# Reading a nanobody interface: variants against an HxlR-family regulator

The starting design was a 124-residue nanobody set against an HxlR-family transcriptional regulator from Cyanobacteriota. It sat on a mostly helical surface, which it reached through its CDR3 loop and part of CDR1. Nothing here comes from a binding experiment: every structure and every effect is a prediction.

Target sequence: MQLSQSRNLPKKIPASQPTVAHIVEHTLGCKWMLEVLRLIRQGINRPGAMTRATEGLTTKVLNERLVDLVNFGIVEKVAYPEIPPRVEYKLTAFGSRFVEILDMIDDLEEYCQSRL

Starting nanobody: QVQLVESGGGLVQAGGSLKVSCAASGRGFSKRNLAWFRQAPGKEREFVSGIYTNGITKYADSVKGRFTISRDNTKNTVSLQMDSLKPEDTAVYYCAASSRGLYPSDDEDSFPYWGQGTQVTVSS

Residues are numbered sequentially along each chain, without an antibody numbering scheme. In the binder's CDR1, R27 formed a salt bridge with target D107, and R32 with target E100. In CDR3, binder R100 paired with target D103 and D107, while binder L102 and Y103 lay along the target's R41 to G43 stretch. Binder D109 and P112 covered target A93, S96 and R97, and binder S99 and Y113 met target E100.

All mutations were in the binder. Each variant was built on, and compared with, the best design up to that point, called the reference.

## 1. Positions 101, 102 and 113

With G101->E, L102->I and Y113->R in CDR3, the modelled interaction got stronger. Binder R113 formed a salt bridge with target E100, where the tyrosine had offered a hydrogen bond. Binder I102 kept the contact with target R41 and also reached target L91, while binder E101 only grazed target R41. Charge pairing and extra nonpolar packing were both plausible contributors, but their effects could not be separated. All three mutations entered the reference.

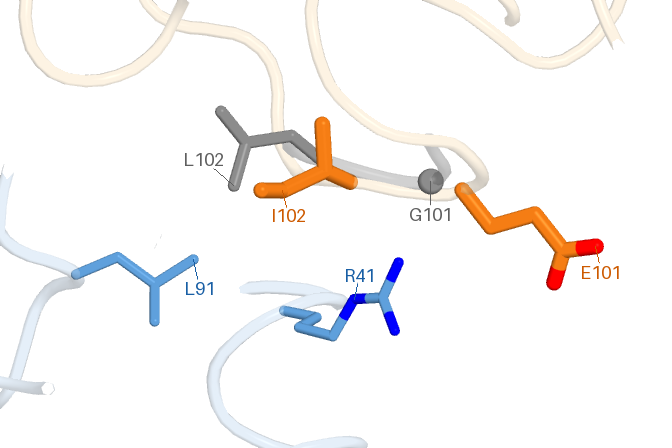
L102->I and G101->E near target R41 and L91, with old side chains in gray, new ones in orange and target residues in blue. These views use one predicted model apiece and draw its polar contacts as dashes; a bond that most other predictions lack is treated as absent in the text.

## 2. Positions 102 and 103

I102->Y with Y103->K made predicted binding much weaker, and the model found no reliable placement for the binder. In the reference, binder I102 had rested on target R41 and L91, and binder Y103 had made a backbone-to-backbone hydrogen bond with target R41. A bulkier ring at 102 may have fitted poorly, or the lysine may have been repelled by that arginine. The reference stood.

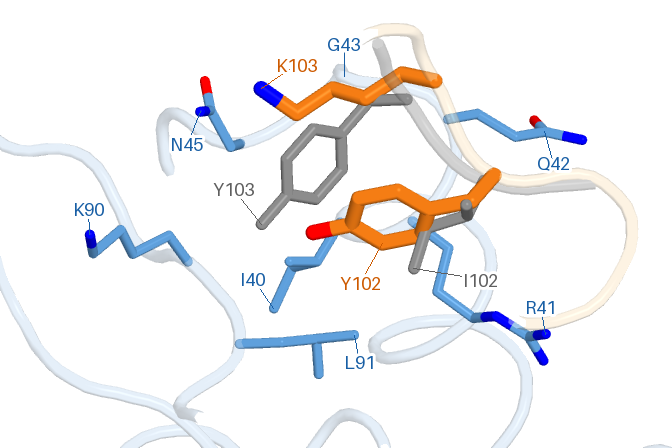
Y103->K and I102->Y beside target I40 to G43 and L91.

## 3. Positions 100, 103 and 112

The variant carrying R100->S, Y103->N and P112->A was far less likely to bind, by the model. Its position on the target was uncertain. The original side chains had engaged separate patches: binder R100 at target D103 and D107, binder Y103 at target R41 and G43, and binder P112 at target S96, R97 and E100. Shrinking them together probably removed too much contact surface, and none of the mutations was kept.

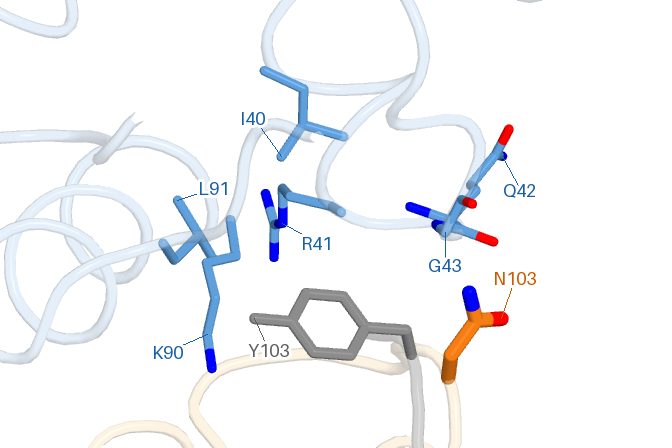
Y103->N near target R41, Q42 and G43, with the variant laid onto the reference pose.

## 4. Positions 99, 100 and 103

Predicted binding fell sharply with S99->T, R100->N and Y103->F. No dependable pose emerged. Asparagine lacked the reach and charge with which binder R100 had met target D103 and D107. The other changes were subtler, adding a methyl group at binder 99 and removing a hydroxyl at binder 103, but either could also have mattered. The variant was dropped.

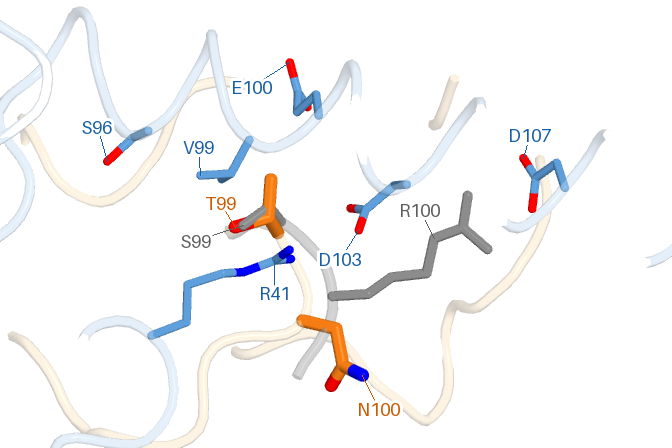
R100->N and S99->T near target R41, E100, D103 and D107, overlaid on the reference pose.

## 5. Positions 27 and 99

R27->Y and S99->W left the modelled interaction much weaker, with no trustworthy arrangement of the complex. Tyrosine could not reproduce the salt bridges from binder R27 to target D107 and E110. Binder S99 had lightly brushed target R41, S96, V99, E100 and D103, which suggested a confined space with little room for tryptophan. Neither mutation was retained.

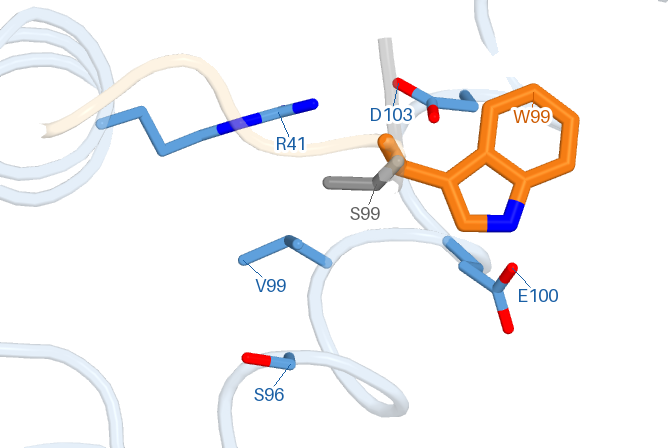
S99->W among target R41, S96, V99, E100 and D103, superimposed on the reference pose.

## 6. Position 27

On its own, R27->H in CDR1 weakened predicted binding. The arginine had lain against target D107 and paired with both it and target E110, whereas the histidine held no lasting contact with the target. Histidine is shorter and mostly neutral at physiological pH, so this acidic patch appeared to favor a long, positive side chain. Binder R27 stayed.

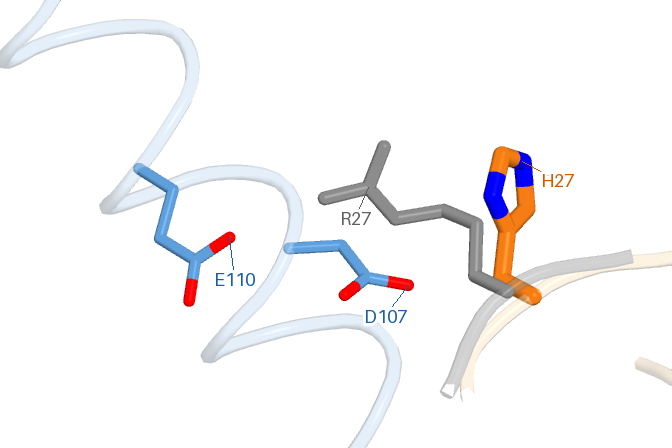
R27->H opposite target D107 and E110.

## 7. Positions 27 and 103

Combining R27->Y with Y103->S gave a design much less likely to bind, by the model, and its pose was unresolved. Binder 27 again lost the charge that had matched target D107 and E110. Serine at binder 103 could in principle keep the backbone hydrogen bond to target R41, but had no ring to cover that residue and target G43. Both losses may have counted, and the reference was unchanged.

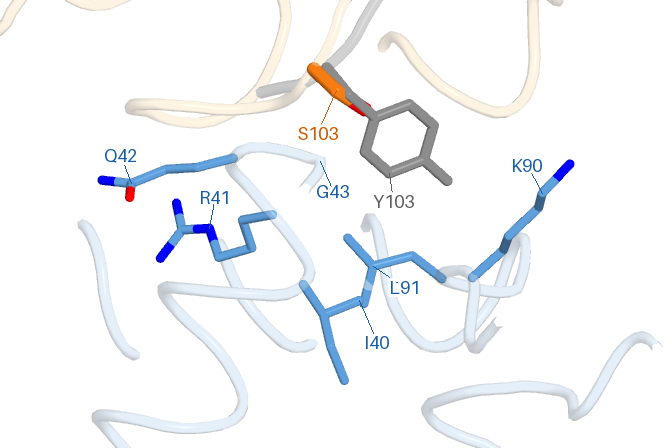
Y103->S beside target I40, R41, Q42 and G43.

## 8. Position 112

P112->K alone made predicted binding far weaker. The model could no longer place the binder with confidence. The proline had sat against target S96, R97 and E100, and its ring also restricted the CDR3 backbone. A flexible lysine probably gave up both the close fit and the restraint, while bringing a positive charge near target R97. Proline was retained.

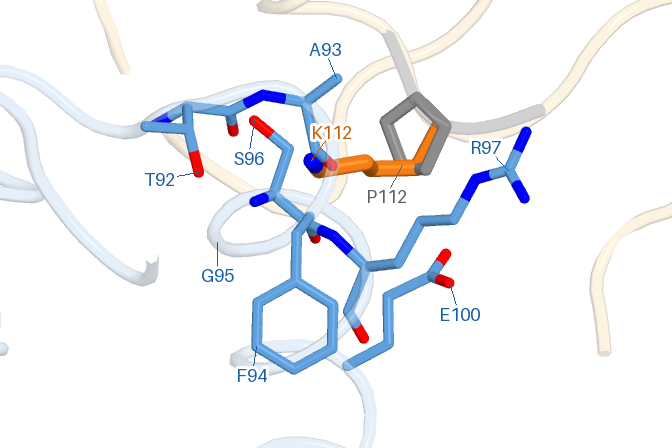
P112->K near target S96, R97 and E100, with the variant placed on the reference pose.

## 9. Positions 100 and 110

R100->H together with S110->L strengthened the modelled interaction. Binder H100 gave up the arginine's salt bridges but still packed on target D103, and the backbone hydrogen bonds to target R41 and D103 remained. Binder L110 made a nonpolar contact with target L91, where the serine had only skimmed target S96.

Neighboring contacts also rearranged. Binder K31 paired with target D107 and E110, and binder S99 hydrogen-bonded to target R41. Meanwhile binder R27 let go of target E110, binder I102 of target L91, and the packing of binder Y103 on target R41 lapsed. Neither mutation could be credited alone, though a positive charge at binder 100 was evidently dispensable in this setting. Both were carried forward.

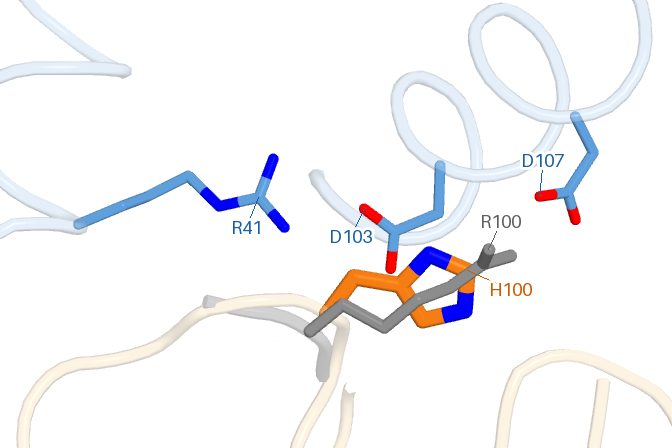
R100->H next to target R41, D103 and D107.

## 10. Position 112

With P112->G, the modelled interaction became much weaker. Glycine made only faint contact with target R97 and E100 and no longer covered target S96. Binder K31 also lost its salt bridge to target D107, and some new packing by binder S99 and Y103 did not compensate. Since a longer side chain had also fared badly here, proline's particular shape and stiffness seemed to be what mattered. The reference kept it.

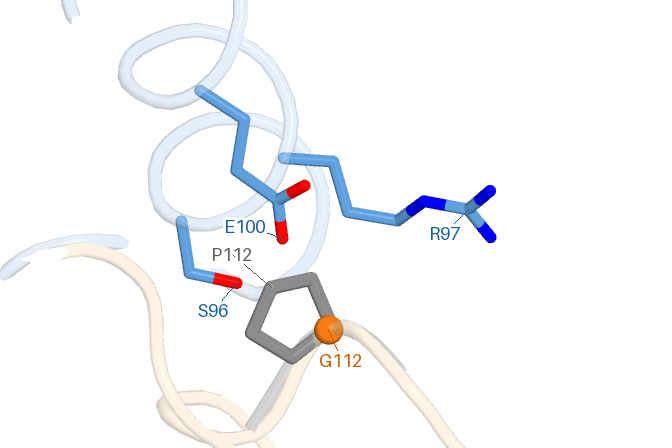
P112->G facing target S96, R97 and E100.

## 11. Positions 100, 101 and 113

After H100->P, E101->S and R113->Y, the design was far less likely to bind, by the model. Binder P100 packed on target E100 instead of D103 and lost the backbone hydrogen bond to the latter, consistent with proline having no amide hydrogen to donate. Binder Y113 traded the salt bridge with target E100 for a hydrogen bond, and binder S101 remained peripheral. Binder K31 lost its acidic partners as well. These losses together could explain the decline, and the variant was set aside.

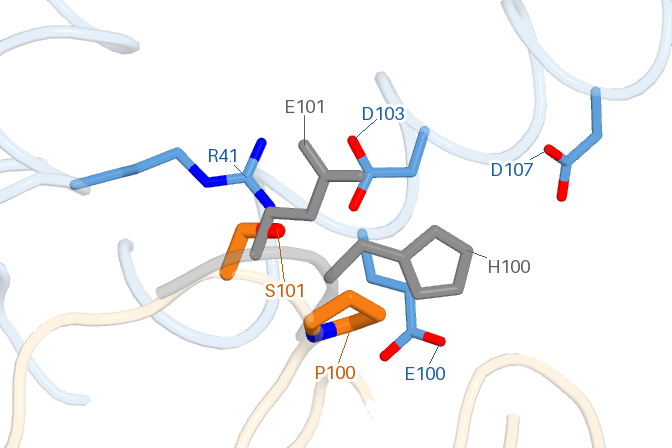
H100->P and E101->S near target R41, E100, D103 and D107.

## 12. Positions 32, 109 and 112

R32->Y, D109->G and P112->T greatly weakened predicted binding and left the pose in doubt. Binder R32 had formed a salt bridge with target E100, and binder D109 had rested on target A93, with a backbone hydrogen bond to target S96. Replacing binder P112 might have been enough to explain the result, given the earlier single mutations, but the other two could have added to it. None was adopted.

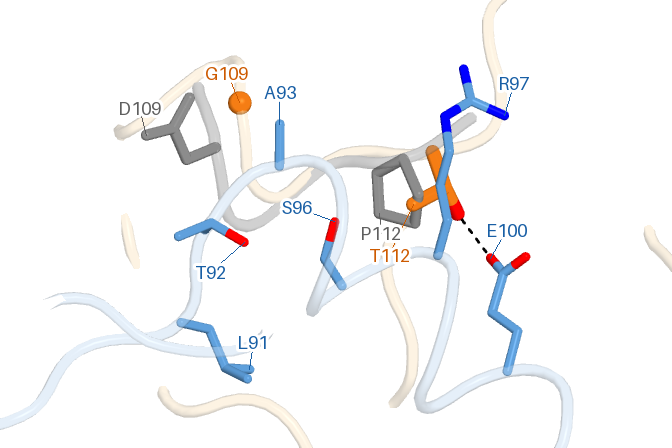
P112->T and D109->G near target A93, S96, R97 and E100.

## 13. Positions 101, 110 and 113

The modelled interaction was far weaker with E101->V, L110->F and R113->F, and no convincing placement was found. Phenylalanine at binder 113 could not pair with target E100, and at binder 110 it may have fitted target L91 less well than leucine. Binder E101 had hardly touched the target, so contacts said little about the valine. The reference remained in place.

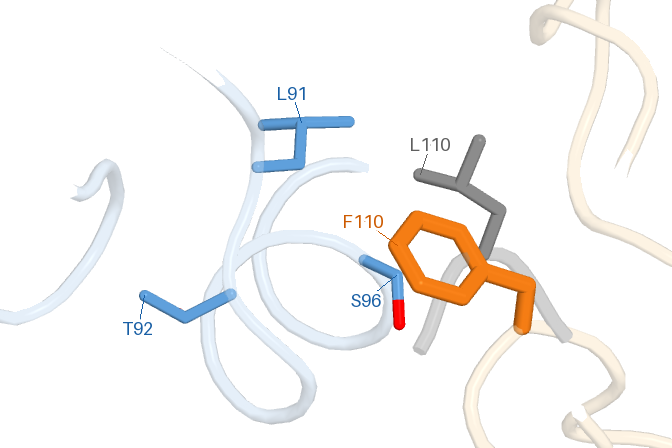
L110->F beside target L91, T92 and S96.

## 14. Position 100

The single mutation H100->Y made predicted binding stronger. Tyrosine preserved the backbone hydrogen bonds to target R41 and D103 and the packing on target D103. It also extended to target D107, both packing against it and forming a hydrogen bond. Binder K31 lost its salt bridge to that aspartate, but the longer, hydroxyl-tipped ring apparently more than made up for it. This variant became the reference.

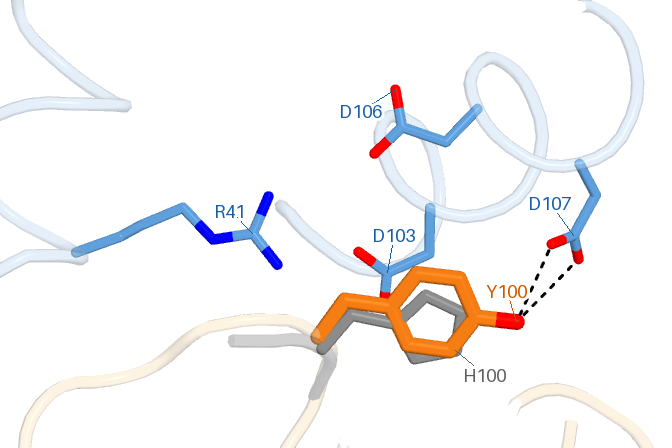
H100->Y alongside target R41, D103, D106 and D107.

## 15. Positions 27, 110 and 112

R27->S, L110->I and P112->R made the design much less likely to bind, by the model. Binder S27 had a hydrogen bond to target D107 in place of a salt bridge, and binder I110 failed to hold the contact with target L91. Binder R112 gained a salt bridge with target E100 but sat close to the like-charged target R97. Binder D109 also came away from target A93 and S96. The new charge pair apparently could not offset the losses, and the mutations were discarded.

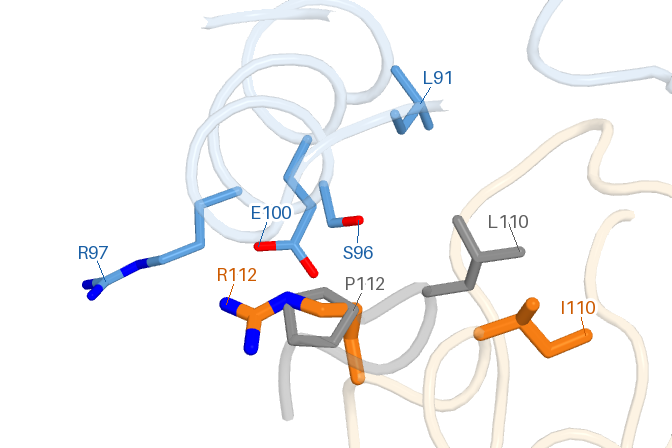
P112->R and L110->I near target L91, S96, R97 and E100.

## 16. Positions 32, 109 and 113

Predicted binding dropped steeply with R32->N, D109->M and R113->K, leaving no secure pose. The reference contacts did not readily explain this. Binder R32 was by then only just touching target E100, lysine preserved the charge at binder 113, and methionine could in principle have packed on target A93 as binder D109 had. The reference was kept.

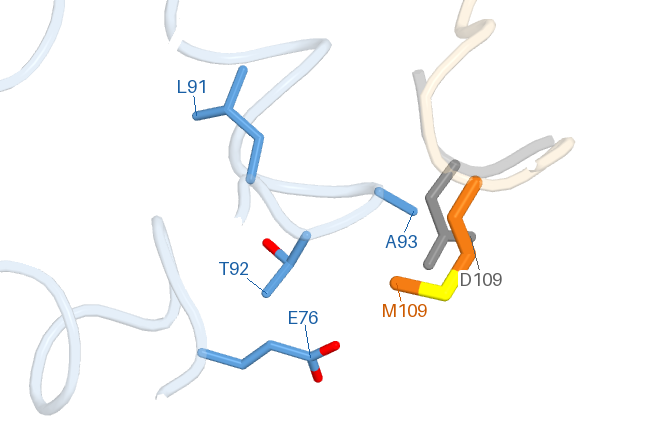
D109->M near target E76, L91, T92 and A93, overlaid on the reference pose.

## 17. Positions 102, 103 and 113

With I102->L, Y103->R and R113->L, the modelled interaction got much weaker. The binder shifted on the target, and binder E101 picked up a salt bridge with target R38. Binder L102 still lay on target R41. Binder R103 kept the backbone hydrogen bond there but lost the tyrosine's packing on target Q42 and G43, while binder L113 scarcely reached target E100. The lost ring and the lost charge pair at binder 113 were the likelier causes. Nothing was carried forward.

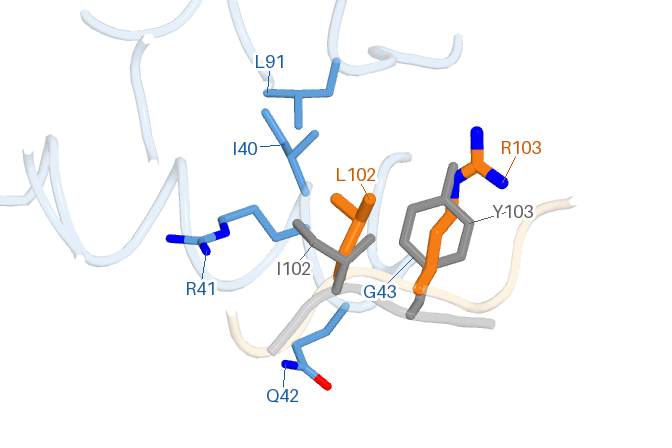
Y103->R and I102->L beside target R41, Q42, G43 and L91.

## 18. Position 109

D109->R left predicted binding about the same. Arginine maintained the packing on target A93 and the backbone hydrogen bond to target S96, and added a salt bridge with target E76. Tolerance of a charge reversal suggested that these existing contacts depended little on charge. The added salt bridge brought no clear benefit, so the reference retained D109.

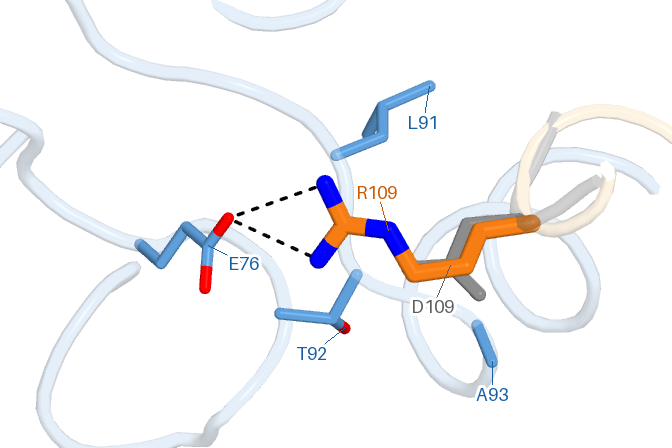
D109->R near target E76, L91, T92 and A93.

## 19. Position 100

Y100->V produced much weaker predicted binding. Valine kept the backbone hydrogen bond to target R41 but lost the contacts with target D103 and D107. Binder K31 parted from target E110, and binder S99 switched its hydrogen bond from target R41 to the backbone of target S96. A short, branched, nonpolar side chain seemed unable to span this acidic stretch of helix. Tyrosine stayed.

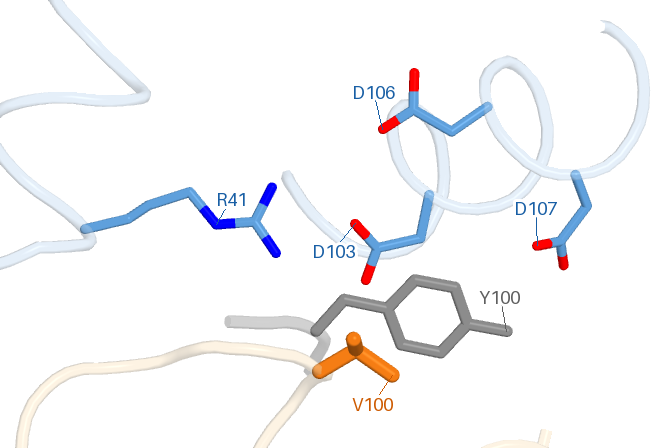
Y100->V beside target R41, D103, D106 and D107.

## The resulting design

The best design overall was variant 14, which differed from the start by R100->Y, G101->E, L102->I, S110->L and Y113->R. Its predicted binding was much stronger than that of the starting nanobody, and its interface was modelled with confidence.

Final nanobody: QVQLVESGGGLVQAGGSLKVSCAASGRGFSKRNLAWFRQAPGKEREFVSGIYTNGITKYADSVKGRFTISRDNTKNTVSLQMDSLKPEDTAVYYCAASSYEIYPSDDEDLFPRWGQGTQVTVSS

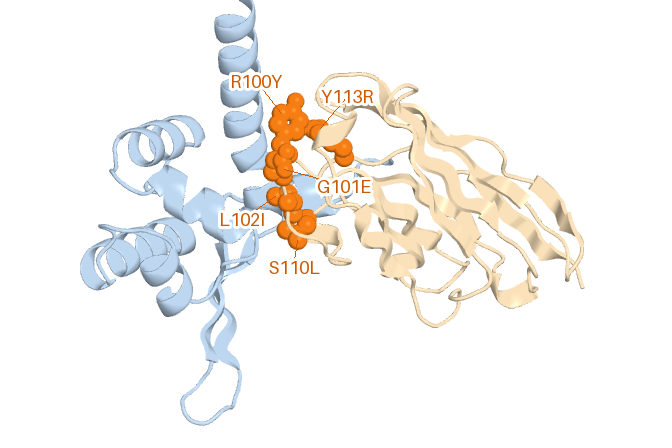
The whole final complex, with the target in pale blue, the binder in pale orange and the side chains that differ from the start as orange spheres.

## What this target wants from a binder

Single mutations gave the clearest guidance. The predictions favored tyrosine at binder 100, long enough to lie across target D103 and hydrogen-bond to target D107. They favored a compact, rigid proline at binder 112 against target S96, R97 and E100, and a long, positive arginine at binder 27 facing target D107. Binder 109 accepted either aspartate or arginine.

Evidence elsewhere came from combined mutations and was less certain. The favored designs had tyrosine at binder 103, with its backbone bonded to target R41 and its side chain by target Q42 and G43. The best also had isoleucine at binder 102 on target R41, leucine at binder 110 on target L91, arginine at binder 113 paired with target E100, and a small serine at binder 99.

The predictions argued against replacing binder P112, shortening the side chain at binder 100 to something like valine, or removing the charge at binder 27. More tentatively, they disfavored losing binder Y103 or R113 and adding bulk at binder 99. An extra salt bridge did not by itself improve predicted binding; the model favored side chains that suited the target's charge while preserving the close fit of CDR3.